Interviewer: The target is bacterial chorismate mutase: MTSAKPPEQCETMLEVRAGVDATDRELVALLVRRFGYMDAAARIKADRGAVRDEARKAEVLNNVARAAEEAGLDAKRIRAVWNELVEQSIAHELERWDEGHA

The starting binder is: QSEAARAAANALKARYEALLQLAKDNGIDEQTRSNLQRVIDYIEEHKDDEDIEEKLKPLREEAEYFEEDIEKEIAAQ

Co-folded model of the target and the binder:
């Protein structure tokens, strides 16, 4: 699989789509690692109620919004994406917690 | 837990309650209202925790985001 062209060098939609598809594979690989930390959190947390931590969620969202601003991305859009990611992460962690403490 | 920490928690909770009411009165989307309600419930549940002041810090920052976002949406109506 050849590496995709940088975004600024794309001249065709074929090149754009190839770049997006390759980038999405890298993003999924990072998500695998991120969800691995949810698995670890599920093993460590003694109480099911500790899985949802709104103060920590707010901290995560604030951090990614700040990182987005520094990188030149729209912080509001990135915050919305991470809100969904964090909610899905909580749901996943609850499932793993239940399996490990059944 | 100190009286000051509990008062700060109650004040922030009231700030979020006002944001939720503002969102409801102006037809702001359900996801935003649900997120606000979750914070309200969290503060009430944890207001007597030893570490409540640390928990309030990120929630204060997030309140500013909600205020700005809701006000912009209202102005766009």
């Amino acid at each position: 699989m050849t590496s995709a062209k940088p975004p600024e060098q794309c001249e065709t939609m074929l090149e754009v789509r190839a770049g997006v598809d390759a980038t999405d594979r890298e993003l999924v690989a990072l998500l695998v690692r991120r969800f691995g930390y949810m698995d670890a959190a599920a093993r460590i947390k003694a109480d099911r109620g500790a899985v949802r931590d709104e103060a920590r969620k707010a901290e995560v969202l604030n951090n990614v919004a700040r990182a987005a601003e520094e990188a030149g991305l729209d912080a509001k859009r990135i915050r919305a994406v991470w809100n969904e990611l964090v909610e899905q992460s909580i749901a996943h962690e609850l499932e793993r917690w239940d399996e490990g403490h059944a | 837990q100190s009286e000051a920490a509990r008062a700060a928690a109650n004040a922030l909770k009231a700030r979020y309650e006002a944001l939720l009411q503002l969102a409801k009165d102006n037809g702001i989307d359900e996801q935003t209202r649900s997120n606000l309600q979750r914070v309200i419930d969290y503060i009430e549940e944890h207001k007597d925790d030893e570490d409540i002041e640390e928990k309030l810090k990120p929630l204060r920052e997030e309140a500013e985001y909600f205020e700005e976002d809701i006000e912009k949406e209202i102005a766009a109506q």

Designer: Every structure and outcome here reflects a computed view of the interface rather than a measurement.

Interviewer: If we make E62Q in the binder, do we lose predicted affinity?

Designer: No, we gain it, and this becomes the incumbent, the design we build on. Gln62 still rests against target Ala58, while the salt bridge to target Arg79 passes to binder Asp69. Position 62 apparently needs no charge.

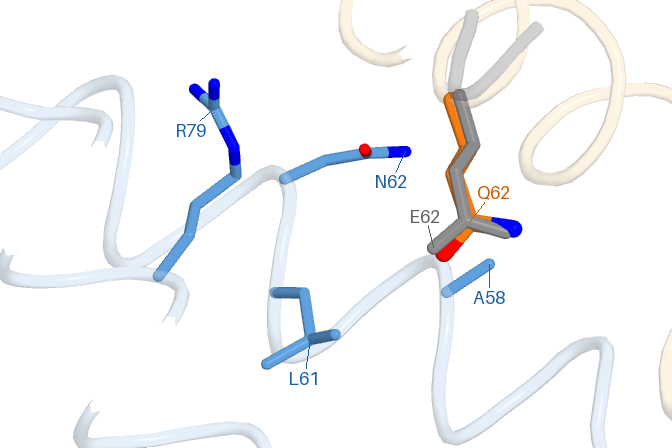
E62Q near target Ala58 and Arg79, with the old side chain gray, the new one orange and target residues blue. These views use one predicted model apiece and draw its polar contacts as dashes; the text counts only contacts that most of the models share.

Interviewer: Does L59H tighten or loosen the modelled complex?

Designer: It loosens it greatly. Leu59 lies against target Ala55, and with histidine the binder cannot be placed reliably. A polar ring may suit that small hydrophobic patch poorly.

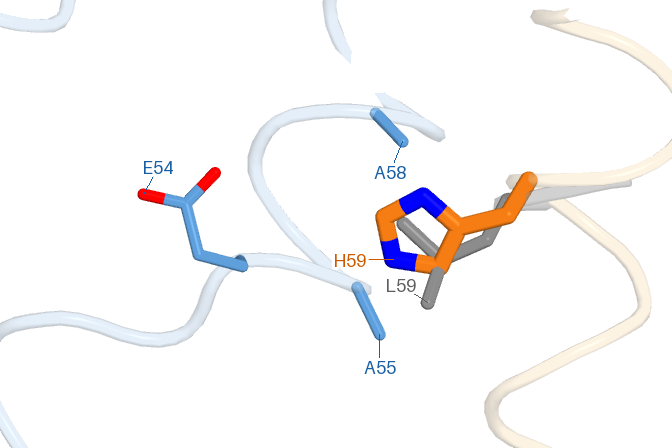
L59H near target Glu54, Ala55 and Ala58.

Interviewer: After R38Y, how well is the binder expected to bind?

Designer: About as well as before, so Arg38 stays. Tyrosine keeps the packing against target Arg52 and Glu54 and removes a positive charge near target Arg52 and Lys57, but gives up a salt bridge to target Glu87. These effects may cancel.

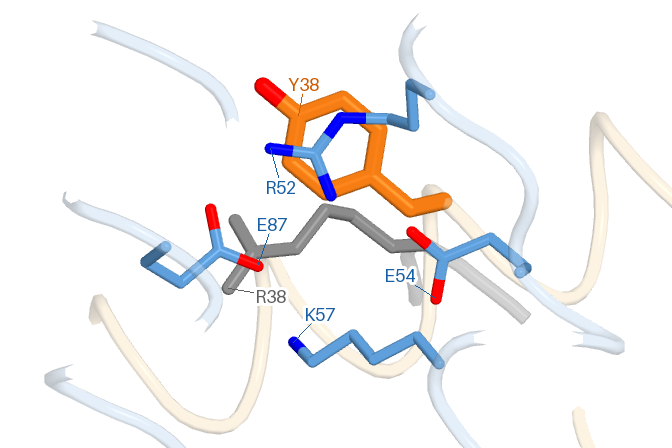
R38Y among target Arg52, Glu54, Lys57 and Glu87.

Interviewer: Up, down or flat: predicted binding after N35E/E73S?

Designer: Flat, so neither is kept. Glu35 hydrogen-bonds to target Asn83 as asparagine does, and Ser73, like glutamate, only grazes target Lys76.

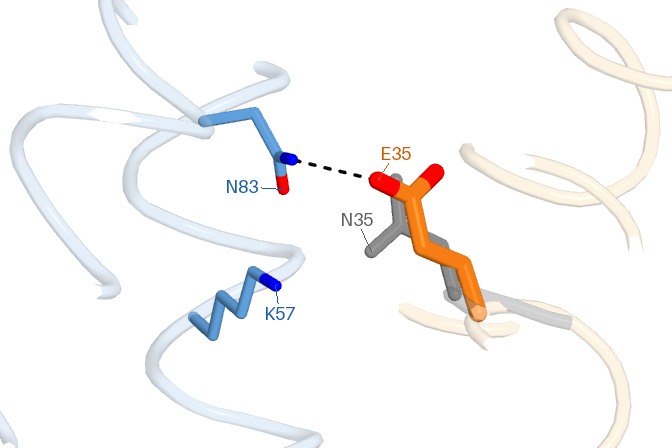
N35E near target Lys57 and Asn83.

Interviewer: Does P58H/Q62Y/D69E/E73A cost us predicted affinity?

Designer: Yes, a great deal, and no dependable binding arrangement emerges. In the incumbent, Pro58 nestles against target Ala55, Ala58 and Glu59, and Gln62 also meets that Ala58. Larger rings may crowd this surface, though the trial cannot single out one substitution.

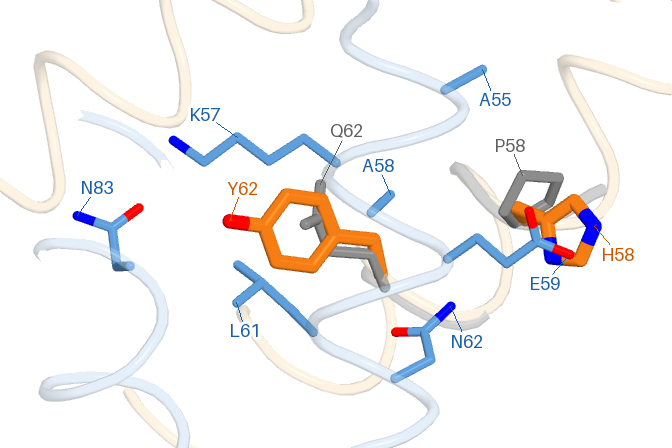
P58H/Q62Y laid onto the incumbent's pose, near target Ala55, Ala58 and Glu59.

Interviewer: In the model, does N35Y tighten or loosen the complex?

Designer: Neither, so Asn35 stays. Tyrosine exchanges a hydrogen bond to target Asn83 for packing against target Lys57, apparently an even trade.

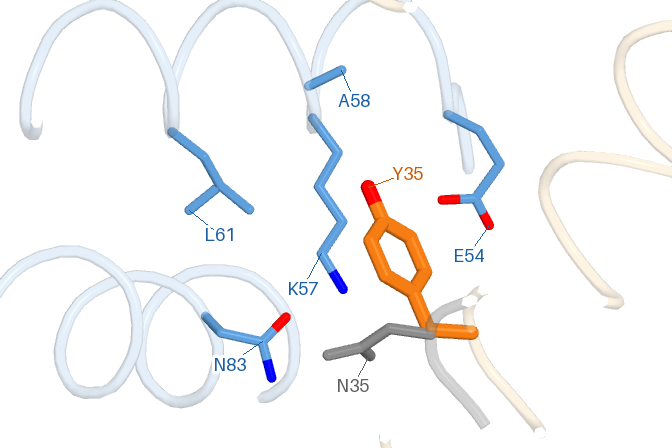
N35Y near target Lys57 and Asn83.

Interviewer: What binding should we expect after Y42D/E61T/Q62E/E73K?

Designer: Far weaker, by prediction, with the binder's placement uncertain. This removes Tyr42, which covers target Asp53, Glu54 and Ala55, and Glu61, which bonds to target Asn62 and Arg66. It also undoes E62Q. Asp42 might repel the target's acids, but the causes are entangled.

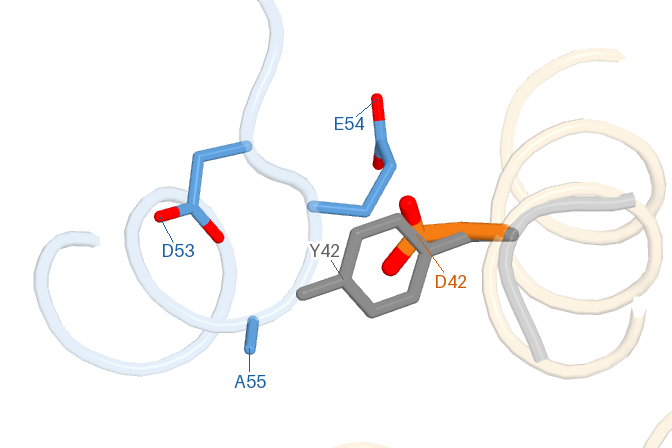
Y42D laid onto the incumbent's pose, near target Asp53, Glu54 and Ala55.

Interviewer: Is computed binding up, down or flat after R38H?

Designer: Up, giving a new incumbent. Histidine loses the bridge to target Glu87, but keeps the packing and hydrogen-bonds to target Arg52. Being mostly neutral, it probably eases repulsion from target Arg52 and Lys57. Tyrosine removes the charge too, without benefit, so histidine's size or hydrogen bonding may also matter.

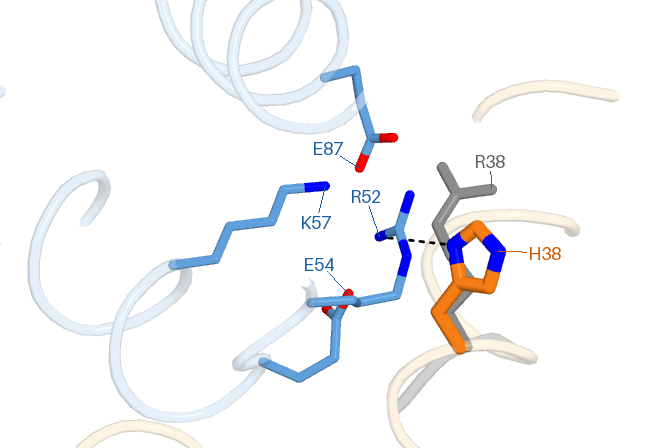
R38H among target Arg52, Glu54, Lys57 and Glu87.

Interviewer: If we make E73D, does predicted affinity fall?

Designer: No, it holds level, and the incumbent stands. Asp73 turns a glancing contact with target Lys76 into a salt bridge, and binder Asp69 regains a bridge to target Arg79 lost with R38H. However, His38 loses its hydrogen bond to the target, perhaps offsetting these gains.

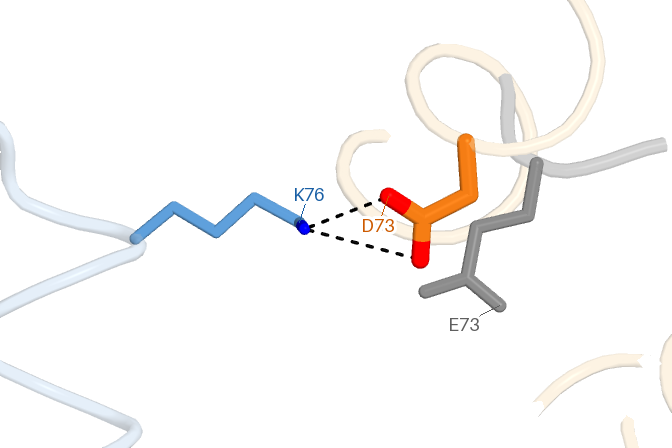
E73D beside target Lys76.

Interviewer: Does E3A/A14G/K72E/E73D tighten or loosen the computed complex?

Designer: It tightens it, and all four carry forward. Lys72 has no steady partner, whereas Glu72 joins Asp73 in pairing with target Lys76. Since E73D alone is neutral, the charge reversal is a plausible cause. Binder positions 3 and 14 make no lasting target contact, but could act indirectly.

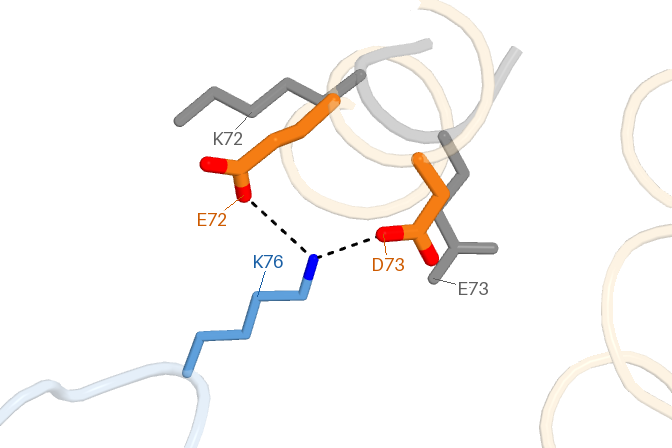
K72E/E73D beside target Lys76.

Interviewer: After P58L, how well does the modelled binder hold on?

Designer: Probably less well, so proline stays. Leucine keeps the backbone hydrogen bond to target Asn62 but loses touch with target Ala58, and binder Leu59 comes off target Ala55. Compact proline seems to let the helices sit closer.

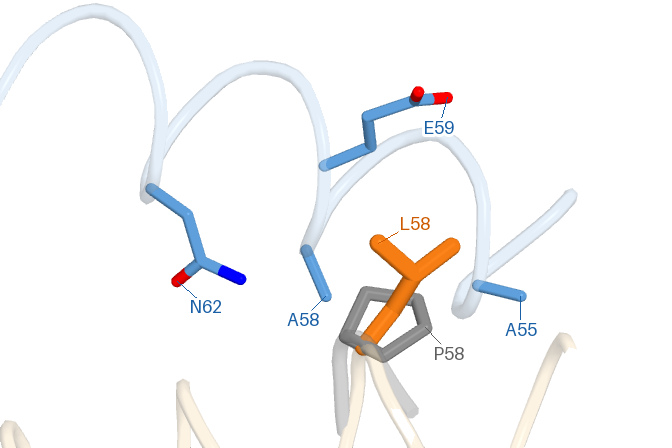
P58L near target Ala55, Ala58, Glu59 and Asn62.

Interviewer: Up, down or flat: expected binding after V39L/K55R/E61D/Y65F?

Designer: Sharply down. Binder positions 39 and 55 keep their contacts. The shorter Asp61, however, loses the bridge to target Arg66 and the hydrogen bond to target Asn62, and Phe65 loses tyrosine's contact with that asparagine. Reduced reach is a likely explanation, though no substitution is isolated.

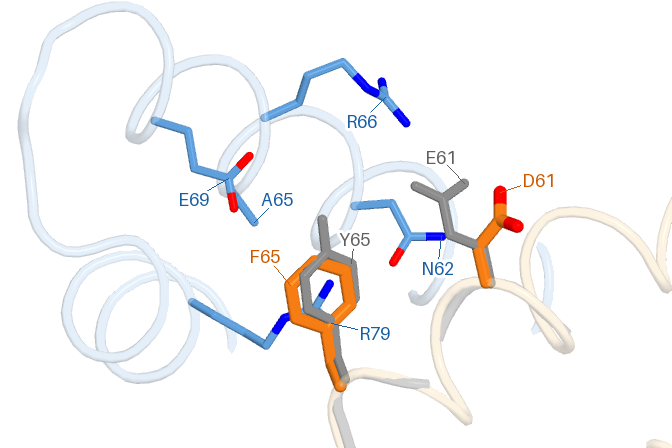
E61D/Y65F near target Asn62, Ala65, Arg66 and Arg79.

Interviewer: With P58L/Y65E, do we lose computed affinity?

Designer: Yes, heavily. Glu65 forms a salt bridge with target Arg79 but lacks tyrosine's packing against target Asn62 and Ala65, and binder Glu61 and Asp69 lose their bridges. P58L is already unfavorable alone, and removing the aromatic ring seems to compound it.

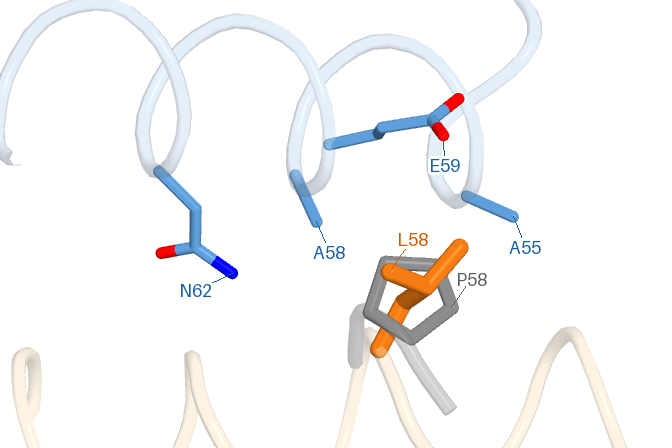
P58L beside target Ala55, Ala58, Glu59 and Asn62.

Interviewer: Is the modelled complex tighter or looser with Q31T/F66I?

Designer: Tighter, and this becomes the incumbent. Thr31, like glutamine, only brushes target Asn83. Ile66 gains a faint contact with target Arg79, and binder Asn35 adds a hydrogen bond to target Lys57. These small changes do not clearly explain the gain.

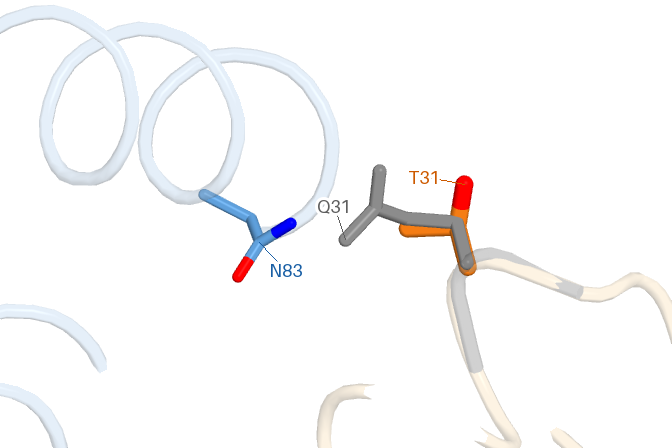
Q31T near target Asn83.

Interviewer: How does predicted binding fare after H38R/P58H/E72R/D73E?

Designer: Probably far worse. Arg38 bridges to target Glu54 and Glu87 but again sits near the target's positive Arg52 and Lys57. His58 loses proline's packing against target Ala55 and Ala58. Arg72 gives up the bridge to target Lys76, although Glu73 keeps its own. Several losses may add together.

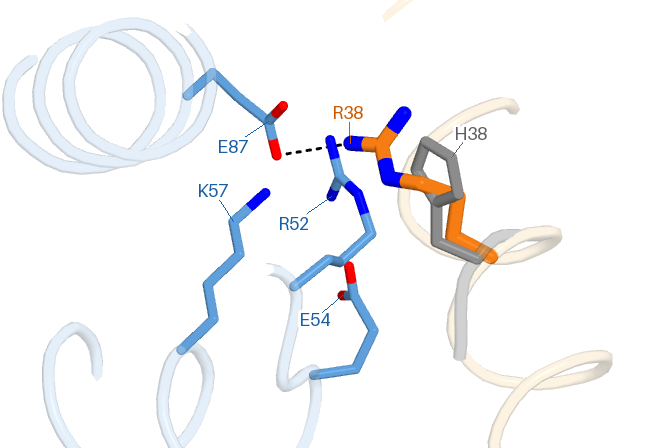
H38R among target Arg52, Glu54, Lys57 and Glu87.

Interviewer: Up, down or flat: modelled binding after A5G?

Designer: Flat, so alanine stays. Neither residue at this position in the binder's first helix makes consistent contact with the target.

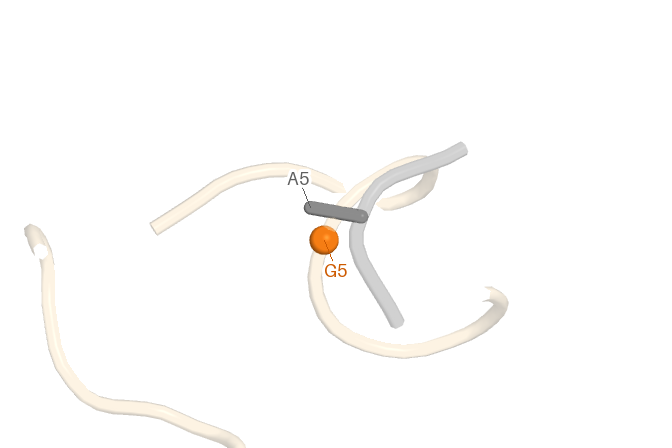
A5G, with no target residue close enough to draw.

Interviewer: If we make Y42L, is affinity predicted to drop?

Designer: Yes, steeply, and the model finds no convincing way to seat the binder. Leucine cannot supply tyrosine's hydrogen bond to target Asp53, or its flat ring against target Asp53, Glu54 and Ala55. Hydrophobicity alone appears insufficient.

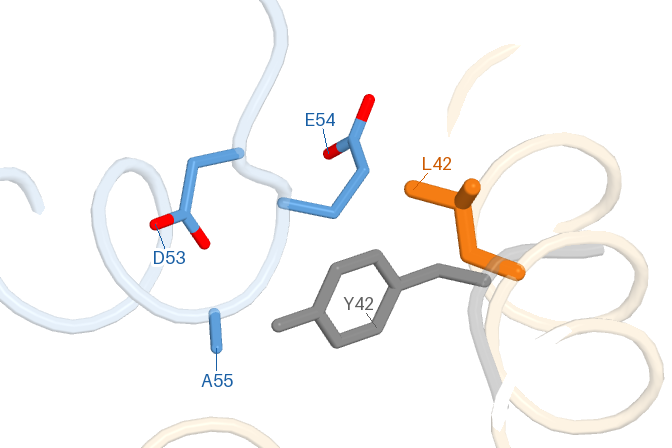
Y42L near target Asp53, Glu54 and Ala55.

Interviewer: Does L59K/Y65F tighten or loosen the predicted complex?

Designer: It loosens it severely, leaving the binding geometry unresolved. Lys59 puts a charge where leucine meets target Ala55, and Phe65 lacks tyrosine's hydroxyl. The L59H trial makes position 59 a suspect, but either substitution could contribute.

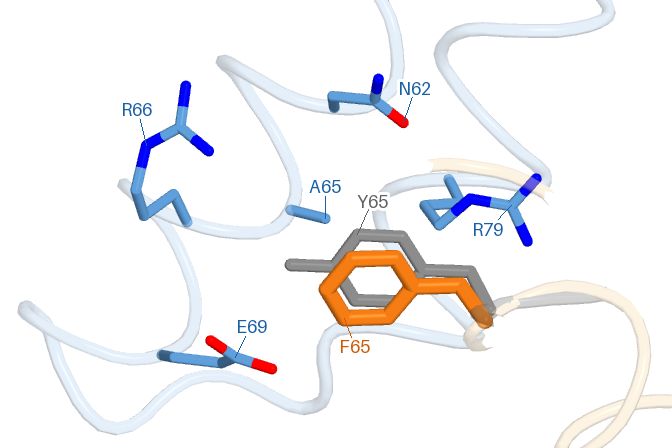
Y65F laid onto the incumbent's pose, near target Asn62, Ala65 and Arg79.

Interviewer: After N35T/Y42R, how well is the binder expected to bind?

Designer: Probably much less well, again without a trustworthy placement. The incumbent's Asn35 hydrogen-bonds to target Lys57 and Asn83, which threonine may not reach. Arginine could in principle pair with target Asp53 or Glu54, but the result fits a need for Tyr42 in the binder, as Y42L suggests.

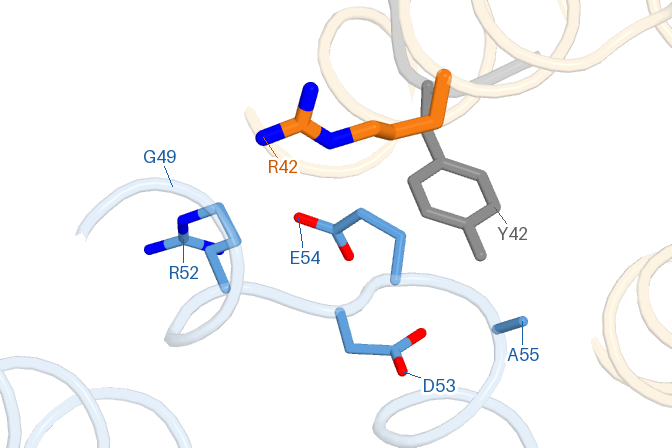
Y42R near target Arg52, Asp53, Glu54 and Ala55.

Interviewer: Which design is best overall?

Designer: The incumbent carrying E3A/A14G/Q31T/R38H/E62Q/F66I/K72E/E73D. It is predicted to bind far better than the starting design, with a confidently modelled interface.

Its sequence is: QSAAARAAANALKGRYEALLQLAKDNGIDETTRSNLQHVIDYIEEHKDDEDIEEKLKPLREQAEYIEEDIEEDIAAQ

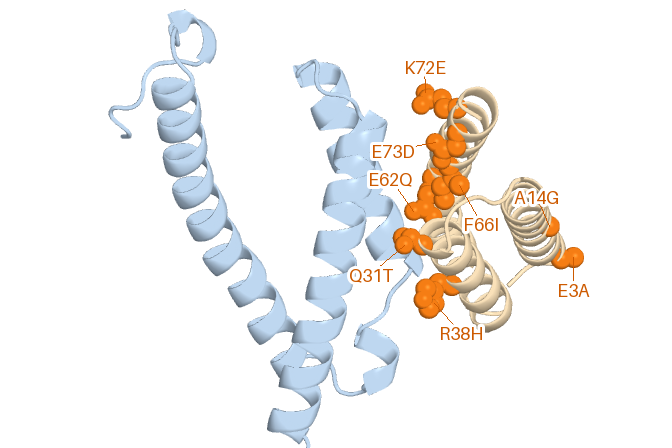
The whole final complex, with the target pale blue, the binder pale orange and side chains that differ from the start as orange spheres.

Interviewer: What does this target want from a binder?

Designer: The predictions favor a close fit from the binder's second and third helices. On the second, they favor Tyr42 over target Asp53, Glu54 and Ala55, and histidine rather than arginine at 38, beside target Arg52. Binder position 35 is more tolerant.

On the third, they favor compact Pro58 and hydrophobic Leu59 against target Ala55, and neutral Gln62 against target Ala58. Combined substitutions suggest, less directly, keeping Glu61 for its reach to target Arg66, Tyr65 across target Asn62, Ala65 and Arg79, and acids at 69, 72 and 73 facing target Lys76 and Arg79.

They disfavor replacing the binder's Tyr42, enlarging position 58 or making 59 polar. An added salt bridge does not by itself ensure better predicted binding, especially when it comes at the expense of packing.